The binder covered a surface on an HK97 gp10 family phage protein from Gammaproteobacteria: a helical stretch bearing aliphatic side chains and threonines, with a lysine near each end, together with neighbouring strands and loops.

Target sequence: MADKNIYDLFKGTLDVTNEALEKNRDSKVIGTLISAADKTLNGHKAGVEIYAEDPDKPFDYFTVRYLDGKIELYARGKSEHDTEWKVSKDYLQSVVDEPQKYIDNPTKLNFDWLKVRLPDSARSLLDKAS

Starting sequence of the 90-residue helical minibinder: SREKRRKVVEAILIKAEKVVDALQDDDEDKAEKLAKEIAKIIEKNRKDFTKRQLFRIILLVFQGIFKAEDGVDAEELKKYFKKKFEKVLQ

All structures and effects on binding described here were inferred by computation, and none was observed in an experiment. Each variant was made from the baseline, meaning the best design up to that point, and compared with it.

## Variant 1

E32->H + R56->K + K83->R + K87->R ranked about level with the starting design, which remained the baseline. On binder helix 2, H32 still lay against target K28 and added a hydrogen bond to target T32. On helix 3, K56 lost the arginine's salt bridge to target E84, so gain and loss may have cancelled. Binder positions 83 and 87 made no lasting contact.

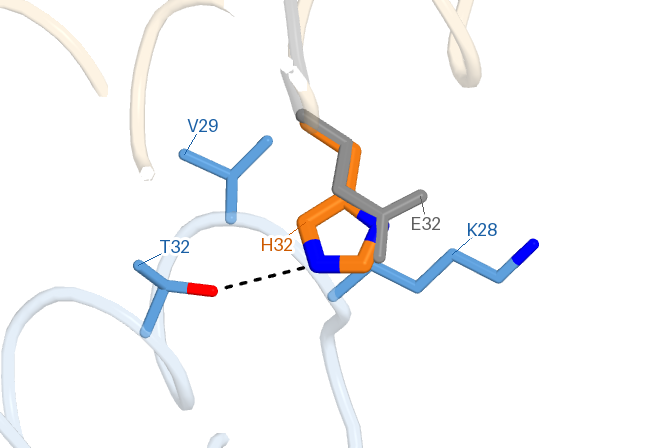
E32->H beside target K28, V29 and T32, with the old side chain gray, the new one orange and target residues blue. These views use one predicted model apiece and draw its polar contacts as dashes; only those that persist from model to model count as bonds in the text.

## Variant 2

F62->H + K84->R ranked lower and was dropped. The phenylalanine on helix 3 had rested against target I30, L33 and I34, whereas histidine no longer reached I34. R84 met target L114 as the lysine had. A polar ring may have been a poor match for the aliphatic patch, although the replacements were not tested separately.

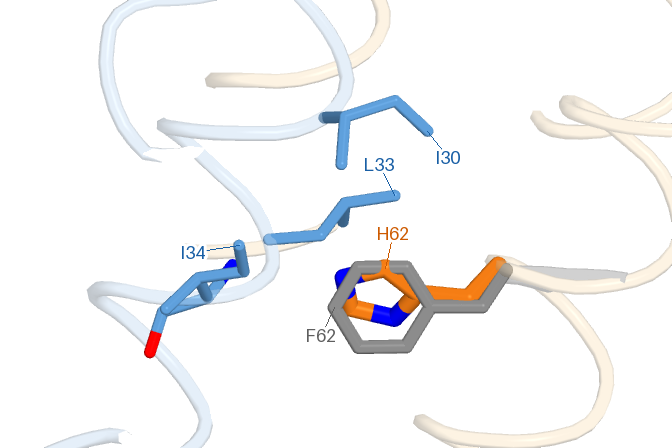
F62->H with target I30, L33 and I34.

## Variant 3

A35->G + E43->R + L59->I + K83->S came out behind in the prediction. Binder E43 had formed a salt bridge with target K39, and arginine put a like charge there instead. Glycine gave up the alanine's packing against target V29 and T32, and I59 lost the leucine's contact with target W113. Position 83 stayed off the interface. Both repulsion and poorer packing could have contributed.

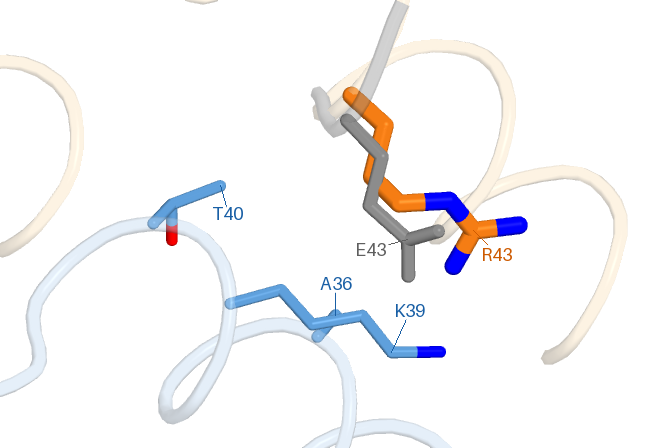
E43->R near target A36, K39 and T40.

## Variant 4

L23->M + I42->Q + E76->Y + Y80->S was predicted to bind more weakly. None of these positions did more than graze the target, before or after. Elsewhere, binder A35 gained contact with target L33, and binder D70 lost its hydrogen bond to target N105. The direct contacts offered little explanation for the decline.

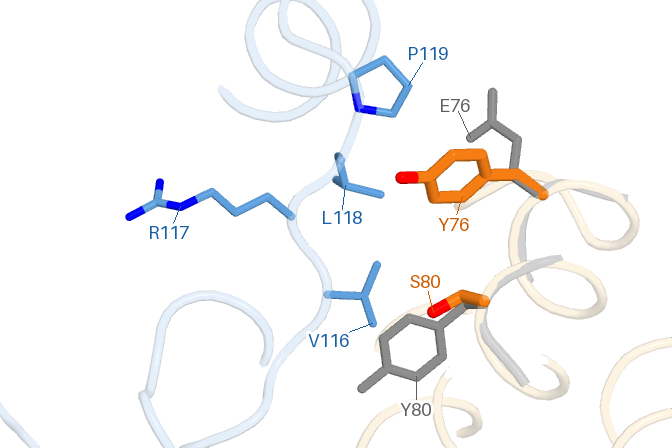
E76->Y + Y80->S near target V116, R117, L118 and P119, with the old binder laid onto the new pose.

## Variant 5

K67->Q + K84->S was predicted to be tolerated, but was not kept. Binder position 67 remained marginal, and S84 lost the lysine's contact with target L114. Binder V72 and Y80 picked up target L125 and P119, respectively, perhaps offsetting this and the lost contacts of binder F55 with target H44 and binder D70 with target N105.

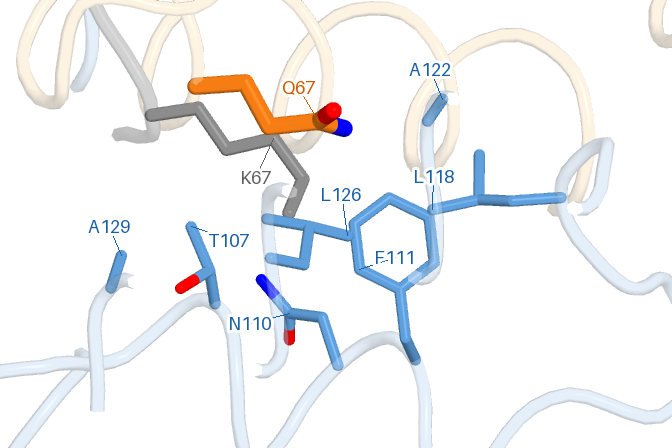
K67->Q among target residues including T107, L118 and A122.

## Variant 6

R46->Q + F62->A ranked higher and became the baseline. Q46, on helix 2, stayed against target T40 but lost the arginine's hydrogen bond to the backbone of target K39. A62 only brushed target I30, L33 and T107. The gains lay elsewhere: binder V19 met target V29, and binder K51 reached target L41 and hydrogen bonded to the backbone of T40. Removing bulk may have let the helices settle better, though neither replacement could be credited alone.

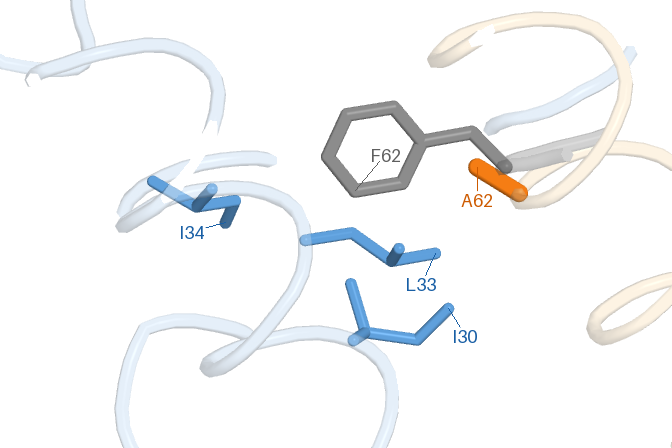
F62->A with target I30, L33 and I34.

## Variant 7

R52->Y + D70->N + E76->D + K83->P was predicted to be damaging. Y52 kept contact with target E84 and added packing and a backbone hydrogen bond at target V116. However, N70 lost the hydrogen bond to target N105, and binder V19 and A35 left target V29. Positions 76 and 83 made no steady contact, but proline, which lacks a backbone amide hydrogen, may have disturbed binder helix 4.

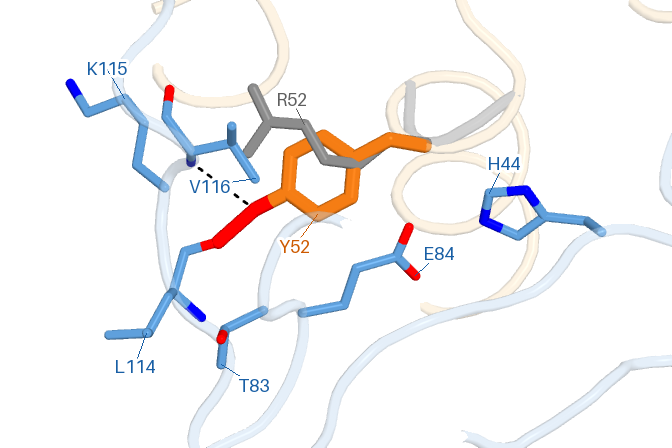
R52->Y near target H44, E84 and V116, with the old binder laid onto the new pose.

## Variant 8

E32->D + E43->D ranked below the baseline. D32 retained target K28 and added hydrogen bonds to target T32 and the V29 backbone, while D43 kept the salt bridge to target K39. Yet the pose shifted, separating binder V19 from target V29 and binder K51 from target L41. The shorter acids may have reached their partners at the expense of the wider fit.

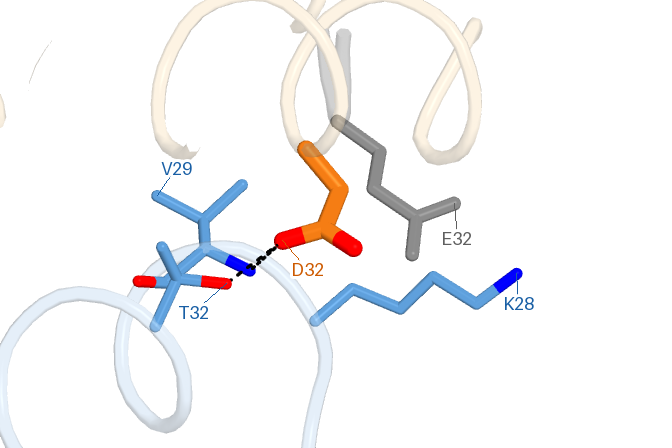
E32->D beside target K28, V29 and T32.

## Variant 9

E28->L + A35->P + K51->S + R56->L came out far behind in the prediction. Binder L28 lost contact with target K28. S51 still met target H44 but no longer reached L41 or the T40 backbone, and L56 only skimmed target E84. P35 kept the alanine's contacts, though proline may have strained helix 2. The binder also moved, and its D29 lost a salt bridge to target K28. No single cause could be separated out.

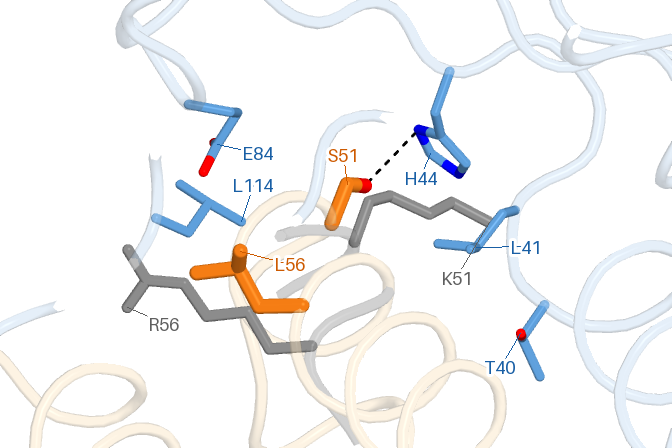
K51->S + R56->L with target T40, L41, H44, E84 and L114.

## Variant 10

With I65->P + D70->W, the ranking hardly moved and the baseline stood. Proline preserved the isoleucine's contacts with target V29 and I30. W70 exchanged the hydrogen bond to target N105 for one to the D104 backbone and lay against both residues, while binder Y80 gained a hydrogen bond to target D112. These additions may have balanced any cost of proline in helix 3.

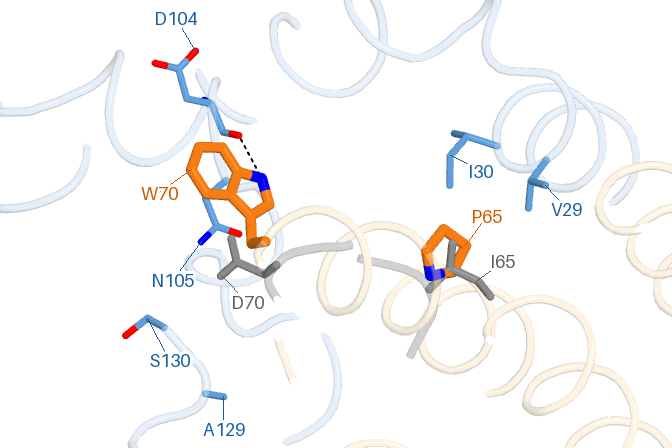
I65->P + D70->W near target V29, I30, D104 and N105.

## Variant 11

D70->L + K83->S was predicted to bind about as tightly as the baseline and was not adopted. Leucine could not form the aspartate's hydrogen bond to target N105, binder V19 left target V29, and position 83 remained out of contact. Neither lost interaction therefore appeared essential.

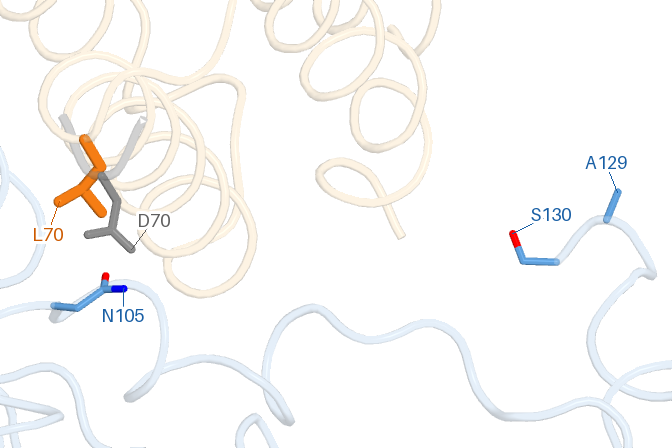
D70->L with target N105, A129 and S130.

## Variant 12

Weaker binding was predicted for F66->K + K67->T. On helix 3, F66 had spanned two target segments, touching N24 and I30 in one and P106 and T107 in the other. Lysine held only the latter. Binder V19 and D70 also lost their interactions, while position 67 remained peripheral. Loss of the bridging ring was the likelier cause.

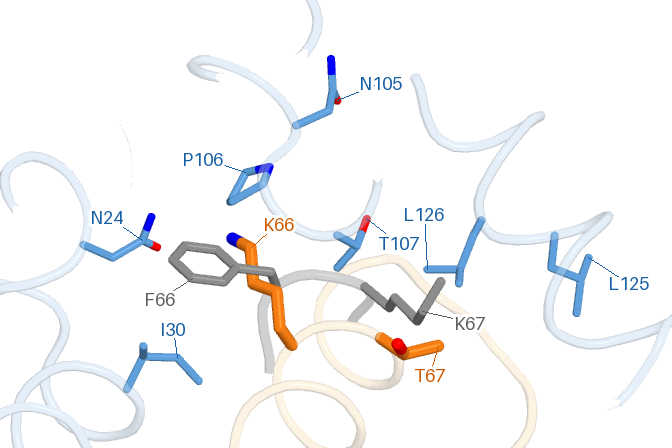
F66->K + K67->T near target N24, I30, P106 and T107.

## Variant 13

E32->Q + A39->K + L59->S + D70->K was predicted to be advantageous, and all four replacements joined the baseline. Where alanine had scarcely reached the target helix, binder K39 lay along target T32, S35 and A36 and hydrogen bonded to S35. Q32 and K70 formed hydrogen bonds to the backbones of target K28 and D104, respectively, with K70 now resting against N105 instead of bonding to it. Binder I65 also gained target L33.

In exchange, S59 largely withdrew from target N110, binder V19 and A35 left target V29, and binder E43 lost its salt bridge to target K39. Long side chains that both pack and donate hydrogen bonds plausibly outweighed these losses, but their individual shares were unresolved.

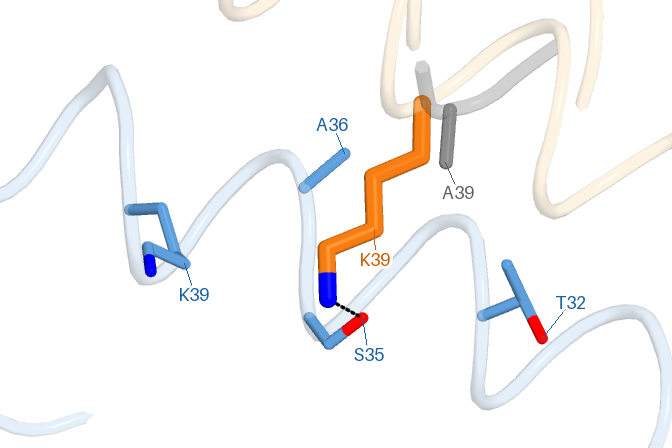
Binder A39->K with target T32, S35, A36 and K39.

## Variant 14

Q63->E + I65->V came out level with the new baseline and was not carried forward. Binder position 63 traded contact with target N110 for packing at T107 and a salt bridge to R117. The smaller V65 kept target V29 and I30 but lost L33, so an electrostatic gain may have offset a hydrophobic loss.

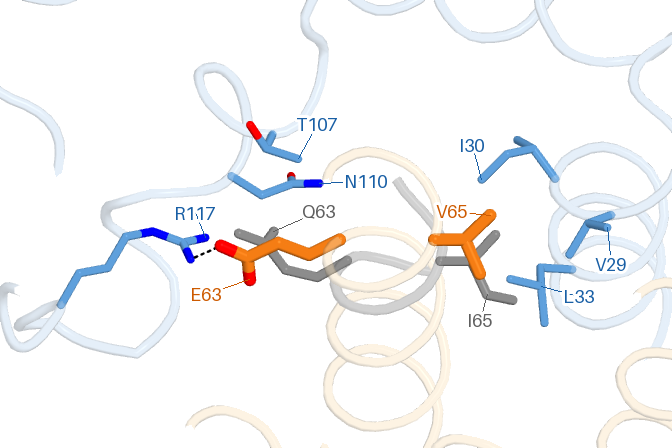
Q63->E + I65->V with target V29, I30, L33, T107, N110 and R117.

## Variant 15

The binder replacements K39->Q + Q63->L were predicted to be tolerated, leaving the baseline unchanged. Glutamine kept the contacts with target T32 and A36 and the hydrogen bond to S35, suggesting that a positive charge was not required here. L63 met target T107 and L114 in place of N110. Elsewhere, binder E43 recovered its salt bridge, binder I58 met target L41, and binder S59 hydrogen bonded to target W113, without net benefit.

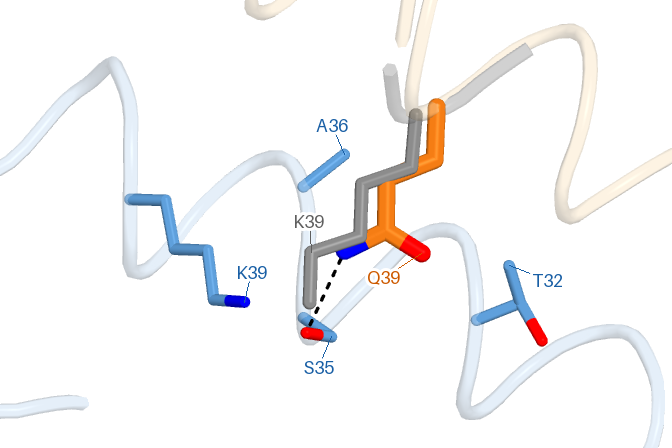
Binder K39->Q with target T32, S35, A36 and K39.

## Variant 16

A62->H + K87->Y ranked lower. Histidine pressed against target L33, while binder I58 and I65 lost that residue and binder F66 lost target I30. Position 87 only grazed target L114 in either form. The larger residue at 62 appeared to displace its neighbours' hydrophobic packing, consistent with the earlier gain when alanine was introduced.

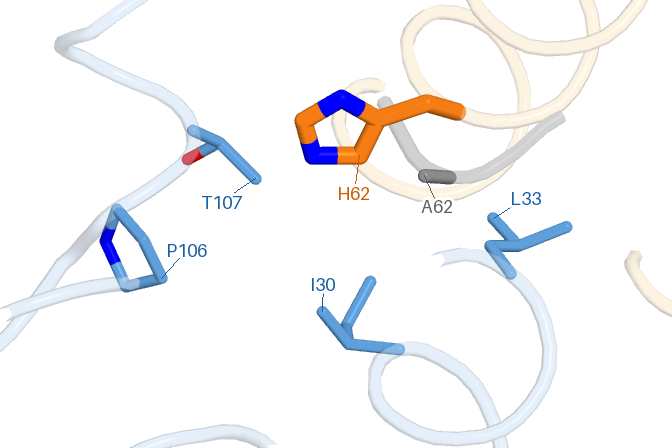
A62->H with target I30, L33, P106 and T107.

## Variant 17

D29->L + Q32->T + A35->H + F66->H was predicted to bind far more weakly. The binder could not be placed reliably, so its new contacts were unknown. In the baseline, D29 and Q32 had held target K28 through a salt bridge and a backbone hydrogen bond, A35 had sat against target T32, and F66 had bridged two target segments. Disturbing all these sites together may have left too little to fix the binder in place.

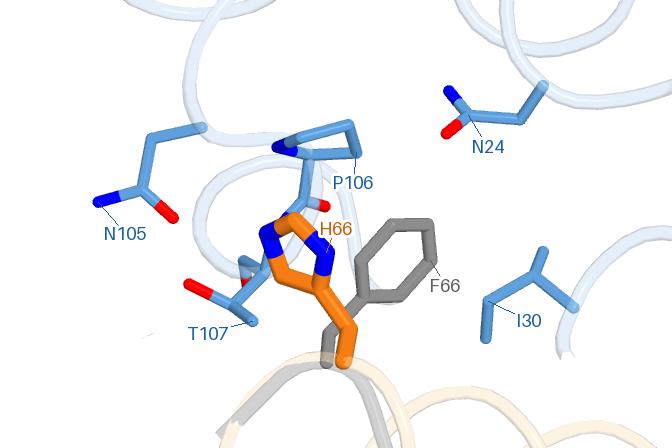
F66->H near target N24, I30, P106 and T107, with the variant laid onto the earlier design's pose.

## Variant 18

L54->F + F55->R + A62->F + F66->W fell behind the baseline in the prediction. R55 kept target L41 and added a salt bridge to E84, W66 added a hydrogen bond to target N105, and F62 met target I30, P106 and T107. Position 54 stayed marginal. However, binder I58 lost target L33, and binder K51 moved its backbone hydrogen bond from target T40 to N42. Bulk at 62 may again have hindered the fit, despite the added contacts.

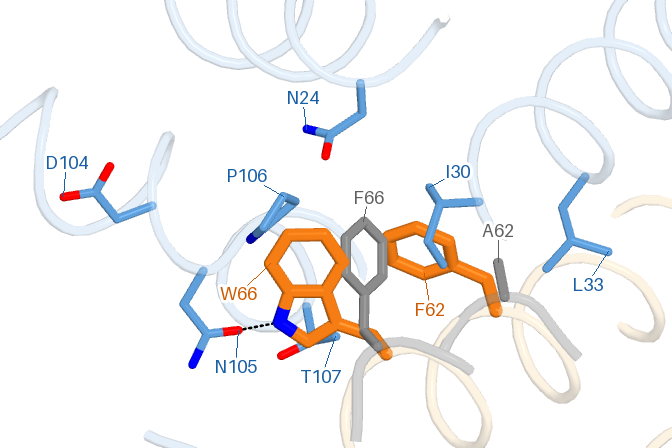
A62->F + F66->W near target N24, I30, L33, N105, P106 and T107.

## The resulting design

Variant 13 was the best overall and ranked far higher than the start, with a confidently predicted interface. It carried E32->Q + A39->K + R46->Q + L59->S + F62->A + D70->K.

Final sequence: SREKRRKVVEAILIKAEKVVDALQDDDEDKAQKLAKEIKKIIEKNQKDFTKRQLFRIISLVAQGIFKAEKGVDAEELKKYFKKKFEKVLQ

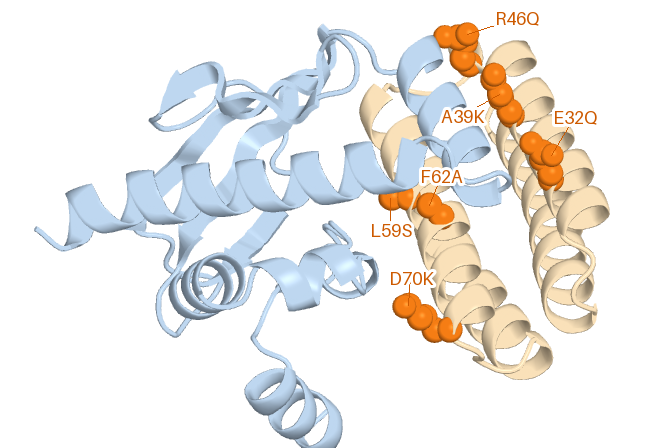
The final complex, with the target pale blue, the binder pale orange and side chains that differ from the start as orange spheres.

Because replacements always came in groups, the preferences at single positions remained inferences. On binder helix 2, the predictions favored an acid at 29 and glutamine at 32 around target K28, alanine at 35 against target T32, and a long hydrogen bond donor at 39, either lysine or glutamine, reaching target S35.

On helix 3, they favored hydrophobic side chains at 58, 61 and 65 over target V29, I30, L33, A36 and A37, with a small residue at 62 and phenylalanine at 66 spanning target I30 and P106. At one end, binder K51 and F55 covered target L41, with K51 long enough to bond to the target T40 backbone and binder R52 paired with target D82. Binder positions 63 and 70 accepted varied chemistry.

The changes to avoid, judging by the lower-ranked variants, were rings at binder position 62, lysine or histidine at 66, a positive charge at 43 opposite target K39, and shortened side chains at 32, 43 or 51. Glycine at 35 and proline at 35 or 83 also accompanied declines, although proline at 65 was tolerated. Overall, the predictions favored a close fit along the whole target helix over extra local contacts that cost neighbouring residues their packing.